# Nanobody variants against a Brevibacillus protein

The target was a copper amine oxidase-like N-terminal domain-containing protein from Brevibacillus.

Target sequence: MSVTVDNKKLVQQVFAENDVTYVTLRELADILGVTIQWDDSTQTATLIQDNYNTLKIPVGGDRFVLNGQPIPVPAKAKLYNNTILVVPLRDVAEMLECHVFFAQNRGKKSIIVVPPAFEPQQP

Starting nanobody, numbered sequentially along the chain: QLQLVESGGGLVQAGGSMRLSCAASGTIINYGMGWHRQAPGKQRELVANIDFGIRSYDDSVKGRFTISRDNTKNTVYLQMNSLKVEDTAVYYCAASYGSSDEPDYWGQGTQVTVSS

Computed backbone of the complex, before any changes:
Amino acid sequence: MSVTVDNKKLVQQVFAENDVTYVTLRELADILGVTIQWDDSTQTATLIQDNYNTLKIPVGGDRFVLNGQPIPVPAKAKLYNNTILVVPLRDVAEMLECHVFFAQNRGKKSIIVVPPAFEPQQP
Amino acid sequence: QLQLVESGGGLVQAGGSMRLSCAASGTIINYGMGWHRQAPGKQRELVANIDFGIRSYDDSVKGRFTISRDNTKNTVYLQMNSLKVEDTAVYYCAASYGSSDEPDYWGQGTQVTVSS
């Protein structure tokens, strides 16, 4: 797999629980360049990755919906400390075809997300 | 540097109603917004929060308090009904981006006093 110099993104962990890393939905979407839509009636965030992927994340639900297909998830989207919406990093990133790496330099731990290189779709 | 300024506090009789406002110096759409309170001799506690359209309330205020936000006015509200003496506290507006265990920005607070 080829790697470009500028496709790696650092992600800030909010917390980890049972080996699941949680990040804010807003930071993840911003880093991945995806659009967030919110549906109040279903309490669901929808991540739109251009015309490639659409991922629905019901808050508190035990499954996400990727391109219309329900996928069970062991970790739920929820409010962290009842203040900010967080999501399980690996599940969300990998459903959007990203790769997640954990790195350590001089004792400092980092979380790196590599988005996919999509080609433009032909009409 | 988001600045938050609360208003609308004061003295109210038990059973009464009061609405607090929190004016922000900039756009609030990217923050979880909340109200915390600190009663005399107690630690500051989260009362109500709104992130996206997800509202959360402390059990002691459910059904009596309502949080809302107006992103076009960069303002957050706390409607407090059926007030009780134990609701007496300094109320603080707070904004969270999620980089720490505590809110990233705080207001200076407004006093709410509920008399019997």
């Amino acid at each position: 797999m080829s790697v470009t110099v500028d496709n790696k993104k650092l992600v800030q962990q909010v917390f980890a629980e049972n080996d699941v890393t949680y990040v804010t939905l807003r930071e993840l979407a911003d880093i991945l360049g995806v659009t967030i839509q919110w549906d109040d009636s279903t309490q669901t965030a929808t991540l739109i990755q251009d015309n490639y992927n659409t991922l629905k994340i019901p808050v508190g639900g035990d499954r996400f919906v990727l391109n219309g297909q329900p996928i069970p998830v062991p970790a739920k989207a929820k409010l962290y400390n009842n203040t900010i919406l967080v999501v399980p990093l690996r599940d969300v990133a990998e459903m959007l075809e990203c790769h997640v790496f954990f790195a350590q330099n001089r004792g400092k731990k980092s979380i790196i997300v590599v988005p996919p290189a999509f080609e433009p779709q032909q009409p | 540097q988001l600045q938050l300024v609360e208003s609308g506090g004061g003295l109210v009789q038990a059973g009464g109603s009061m609405r607090l406002s929190c004016a922000a110096s900039g756009t609030i759409i990217n923050y979880g917004m909340g109200w915390h309170r600190q009663a005399p001799g107690k630690q500051r506690e989260l009362v109500a929060n709104i992130d996206f359209g997800i509202r959360s309330y402390d059990d002691s205020v459910k059904g009596r308090f309502t949080i809302s936000r107006d992103n076009t006015k960069n303002t957050v509200y706390l409607q407090m009904n059926s007030l009780k003496v134990e609701d007496t506290a300094v109320y603080y507006c707070a904004a969270s981006y999620g980089s720490s265990d505590e809110p990233d920005y705080w207001g200076q607070g407004t006093q709410v006093t509920v008399s019997s």

All structures and outcomes were computed, with changes in binding judged by how a structure predictor scored the interface and not by experiment.

(1) The edit N49W replaced Asn49 in CDR2, which lay against target Asn82 and Thr83 and hydrogen-bonded to their backbone. By the score, the mutant was inferior to the starting design, which remained the reference. No reliable binding pose was predicted, perhaps because the bulky indole could not reproduce the small amide's hydrogen bonds.

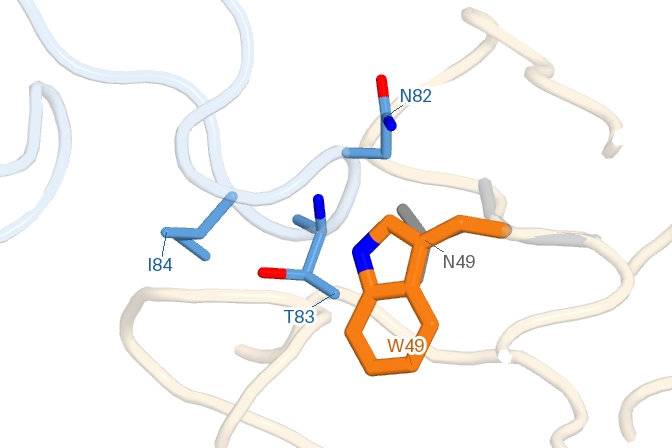
N49W overlaid on the reference pose, with the old side chain gray, the new one orange and target Asn82, Thr83 and Ile84 blue. In every panel, a dashed line is a polar contact in that particular model; the description keeps to bonds found in a majority of the models.

(2) In CDR3, Y97K replaced a tyrosine that only grazed target Thr24, Glu27 and Ile84. The score ranked this mutant inferior, and Tyr97 was kept. The complex could not be modelled with confidence, a result that the tyrosine's light contacts did not explain.

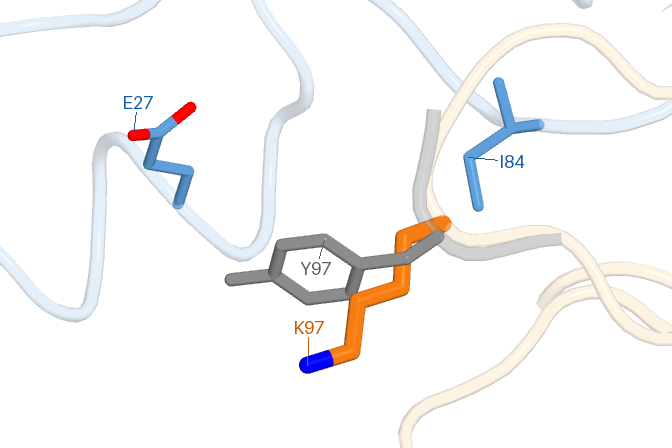
Y97K overlaid on the reference pose, near target Glu27 and Ile84.

(3) S96V altered a CDR3 serine in marginal contact with target Ile84. The mutant was far superior by the score and became the reference. Val96 packed against Ile84, suggesting that a branched hydrocarbon suited this nonpolar neighbour better than a small hydroxyl group.

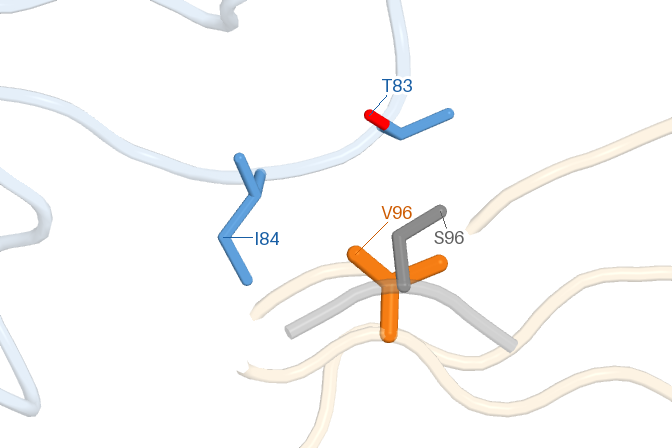
S96V with target Thr83 and Ile84.

(4) G98Y added an aromatic ring at a CDR3 glycine that scarcely reached target Thr24. It proved inferior by the score and was dropped. Tyr98 found no consistent partner, and binder Asp101 lost a hydrogen bond to target Tyr80, so the ring may have disturbed the loop without compensation.

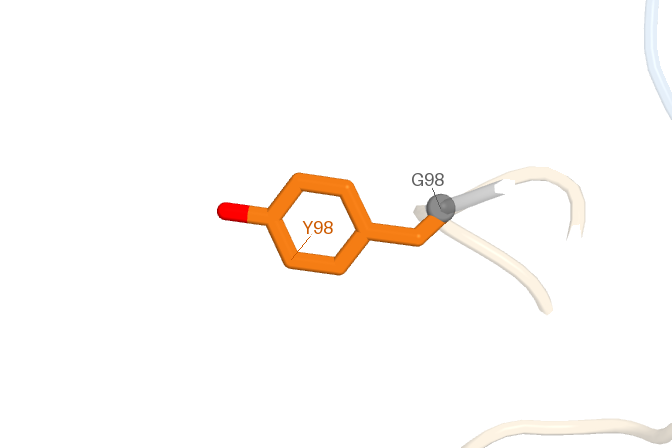
G98Y, with no target residue close enough to draw.

(5) I29E changed a CDR1 isoleucine whose backbone hydrogen-bonded to target Arg26. Superior by the score, this mutant became the reference. Glu29 kept the same backbone bond, so the contacts did not explain the gain, although longer-range attraction to the arginine may have contributed.

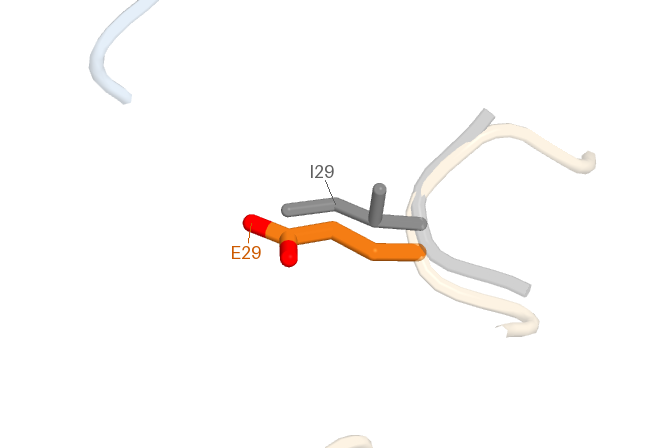
I29E, with no target residue close enough to draw.

(6) N49K put lysine in place of the CDR2 asparagine bonded to the backbone of target Asn82 and Thr83. The result was far inferior by the score and was discarded. Lys49 retained packing and a hydrogen bond only with Thr83. Binder Leu46 left target Asn82, and binder Asp51 lost target Ile84 and Leu85. New contacts from binder Ile54 to target Thr83 and from binder Tyr97 to target Asp30 apparently could not offset this disruption.

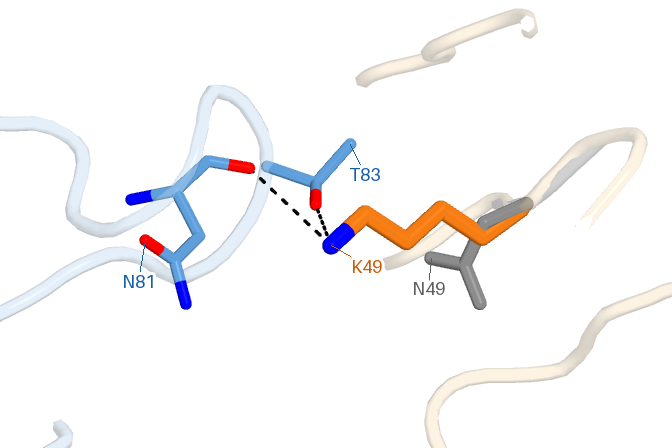
N49K near target Asn81 and Thr83, with the old binder overlaid on the new pose.

(7) S99L enlarged a CDR3 serine that rested on target Val14. The mutant was superior by the score, and Leu99 joined Val96 and Glu29 in the reference. The leucine packed against target Gln13, Val14, Phe15, Thr24 and Tyr80, while its backbone hydrogen-bonded to Gln13 and Tyr80. Binder Val96 also gained contact with target Thr83. The larger nonpolar side chain probably covered a partly aromatic patch that serine could not span, steadying the loop.

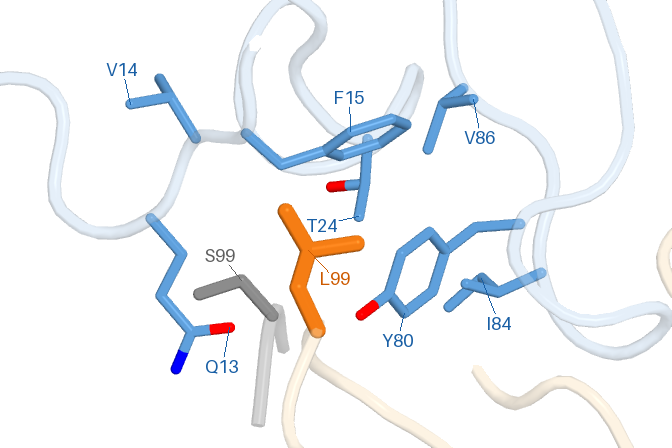
S99L among target Gln13, Val14, Phe15, Thr24, Tyr80, Ile84 and Val86.

(8) F52D replaced the CDR2 phenylalanine seated among target Leu25, Arg26, Ile36, Trp38 and Leu85. By the score it was far inferior, and Phe52 stayed. The prediction gave no dependable pose. Despite the nearby Arg26, a short carboxylate was probably ill suited to this largely hydrophobic pocket.

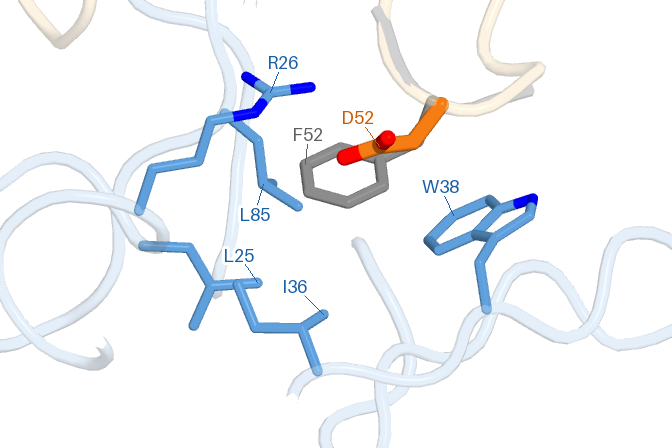
F52D overlaid on the reference pose, among target Leu25, Arg26, Ile36, Trp38 and Leu85.

(9) S56V changed a CDR2 serine that brushed target Leu79 and Asn82. The mutant was comparable to the reference by the score and was not adopted. Val56 packed against both residues, but binder Leu46 lost its contact with Asn82, so the changes may have cancelled. Binder Arg69 also moved away from the like-charged target Arg26, without evident benefit.

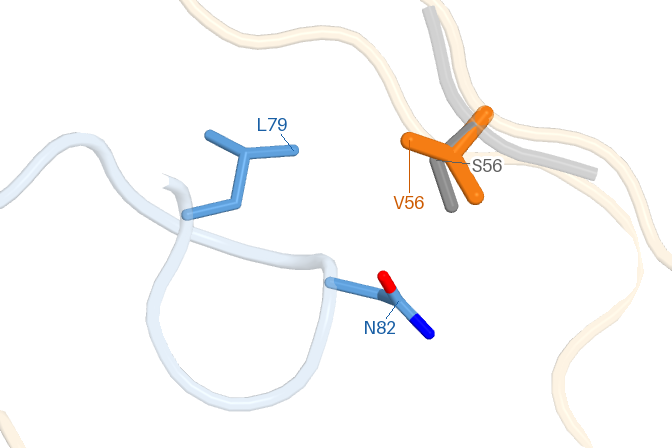
S56V with target Leu79 and Asn82.

(10) G98Y was tested in the reference now carrying Glu29 and Leu99, where Gly98 lightly touched target Gln13 and Ile84. The score was essentially unchanged, and glycine was retained. Tyr98 lay against Gln13, but the backbone of binder Leu99 lost its hydrogen bond to target Tyr80. In both backgrounds tyrosine thus cost a bond to Tyr80, and here the added packing may have balanced that loss.

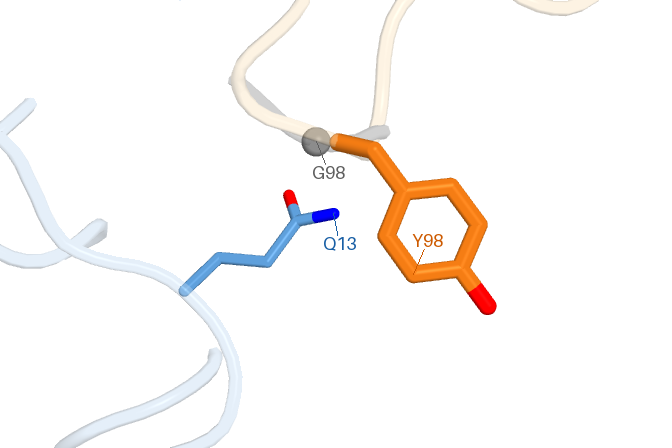
G98Y with target Gln13.

(11) D51L replaced a CDR2 aspartate that formed a salt bridge with target Arg26, rested on Ile84 and hydrogen-bonded to the backbone of Leu85. This mutant was far inferior by the score and was set aside. It could not be placed confidently on the target. Leucine resembles aspartate in shape but can make neither polar interaction, which likely accounted for the decline.

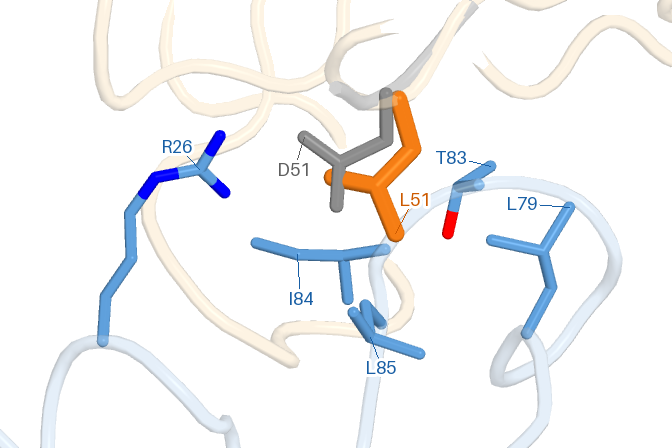
D51L overlaid on the reference pose, near target Arg26, Leu79, Thr83, Ile84 and Leu85.

(12) F52E introduced glutamate where the phenyl ring met target Leu25, Arg26, Ile36, Trp38 and Leu85. The reference stood, as the mutant was far inferior by the score. As with aspartate, no credible pose emerged, suggesting that extra length did not relieve the cost of burying a charge and losing the ring.

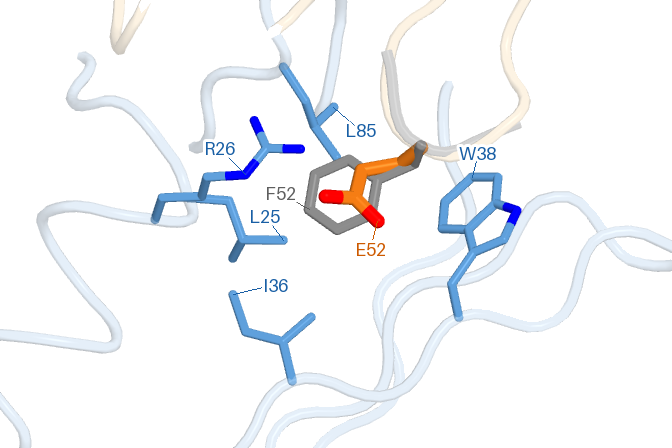
F52E overlaid on the reference pose, among target Leu25, Arg26, Ile36, Trp38 and Leu85.

(13) N49K was examined with Leu99 present and Asn49 still bonded to the backbone of target Asn82 and Thr83. The score rated it far inferior, and asparagine was kept. Lys49 lay against Thr83 and bonded to the backbone of target Asn81 instead. Binder Leu46 again lost target Asn82, and binder Asp51 lost target Ile84 and Leu85. Together with N49W, this suggested that larger side chains did not fit the close approach to this target loop.

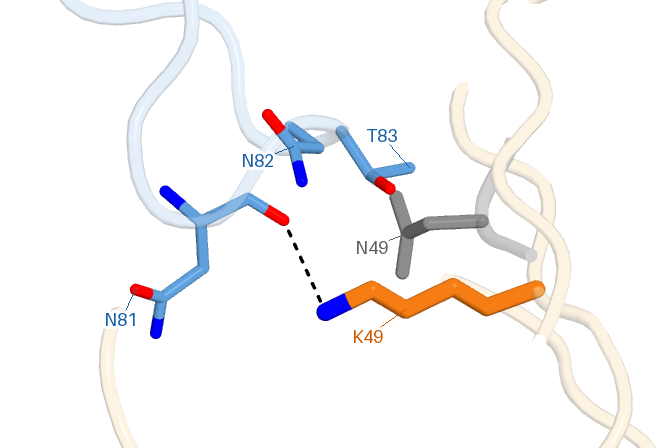
N49K with target Asn81, Asn82 and Thr83.

(14) F52I substituted a branched aliphatic side chain for the ring contacting target Leu25, Arg26, Ile36, Trp38 and Leu85. Far inferior by the score, it was not carried forward. Ile52 kept all these partners except Arg26, but the pose shifted, and binder Leu46 and Asn49 lost target Asn82. Binder Asn30 and Ile54 gained contacts with target Asp30 and Thr83, respectively. Hydrophobicity alone seemed insufficient, and the ring's shape may have helped position CDR2.

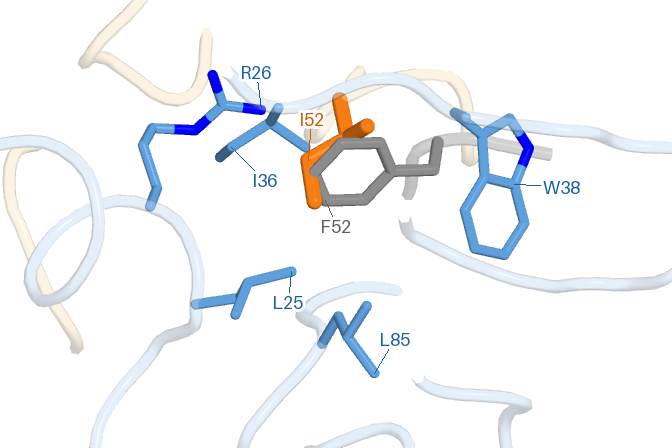
F52I among target Leu25, Arg26, Ile36, Trp38 and Leu85.

(15) F52H exchanged the phenyl ring in the same target pocket for an imidazole. The mutant was far inferior by the score, leaving the reference unchanged. His52 touched target Leu25, Arg26, Trp38 and Leu85 but missed Ile36. Binder Gly53 lost its backbone bond to target Gln43 and binder Ile54 lost target Leu85, although binder Arg55 gained a salt bridge with target Asp40. The smaller, more polar ring probably filled the pocket less well.

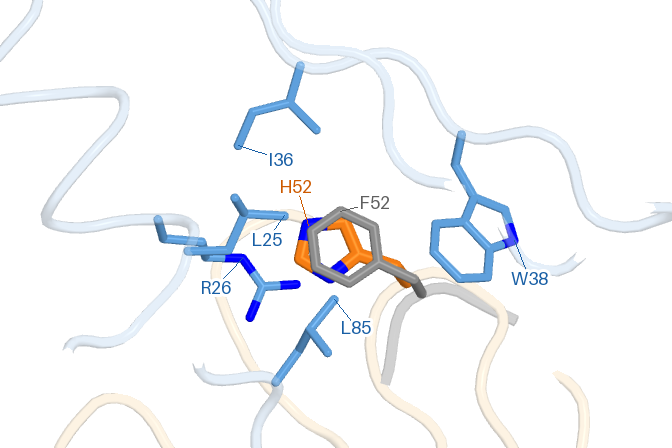
F52H among target Leu25, Arg26, Ile36, Trp38 and Leu85.

(16) G32E placed glutamate at a CDR1 glycine in faint contact with target Arg26, Thr83 and Ile84. By the score the mutant was far inferior, and Gly32 was retained. Its pose was uncertain. The glycine's sparse contacts offered little explanation, though there may have been no room for a long, charged side chain.

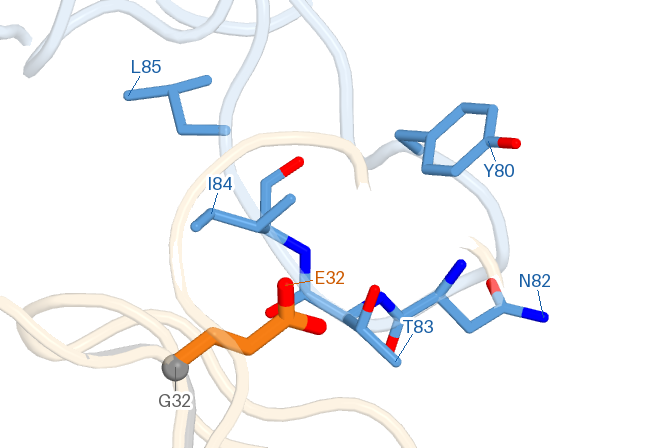
G32E overlaid on the reference pose, near target Tyr80, Asn82, Thr83, Ile84 and Leu85.

(17) D51T put threonine in place of the aspartate that engaged target Arg26, Ile84 and the Leu85 backbone. It was far inferior by the score and was rejected. Thr51 instead touched target Leu79 and bonded to the Thr83 backbone. Binder Glu29 and Asn49 lost hydrogen bonds to target Arg26 and Thr83, respectively, and binder Phe52 lost target Leu25. Taken with D51L, this implied that the carboxylate helped organize the surrounding interface in a way that neither neutral replacement could.

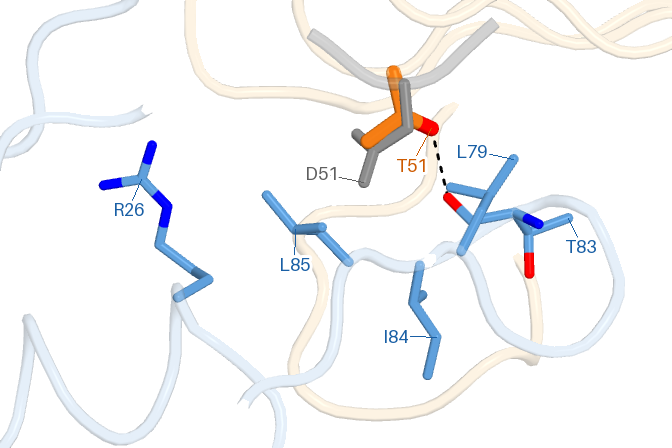
D51T with target Arg26, Leu79, Thr83, Ile84 and Leu85.

The best design combined I29E, S96V and S99L. It was far superior to the starting nanobody by the score, and its interface was predicted with confidence.

Final sequence: QLQLVESGGGLVQAGGSMRLSCAASGTIENYGMGWHRQAPGKQRELVANIDFGIRSYDDSVKGRFTISRDNTKNTVYLQMNSLKVEDTAVYYCAAVYGLSDEPDYWGQGTQVTVSS

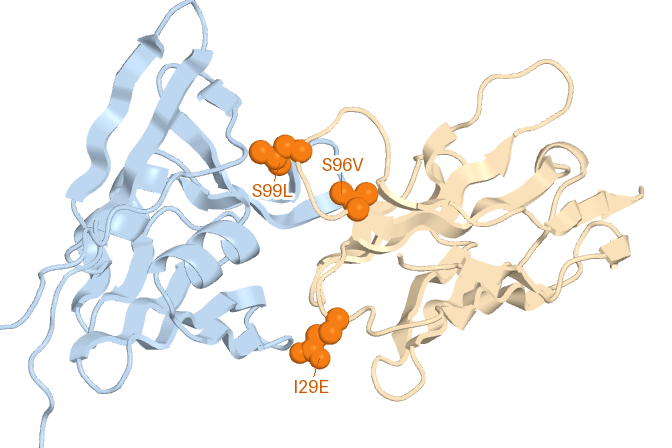
The final complex, with the target pale blue, the binder pale orange and the side chains at I29E, S96V and S99L as orange spheres.

The predictions favored a binder anchored by CDR2, with a small amide at position 49 for the backbone of target Asn82 and Thr83, aspartate at 51 for target Arg26 and the Leu85 backbone, and phenylalanine at 52 for the pocket around target Ile36 and Trp38. Binder Ile54 added nonpolar packing but was never varied. In CDR3 they favored aliphatic side chains over serine, with Val96 against target Ile84 and Leu99 on the patch around target Phe15 and Tyr80. Glutamate was preferred to isoleucine at binder position 29 for less clear reasons, while extra bulk at 56 or 98 brought no advantage. The predictions disfavored large residues at 49, loss of the charge at 51, acidic or smaller substitutes at 52, glutamate at 32 and lysine at 97.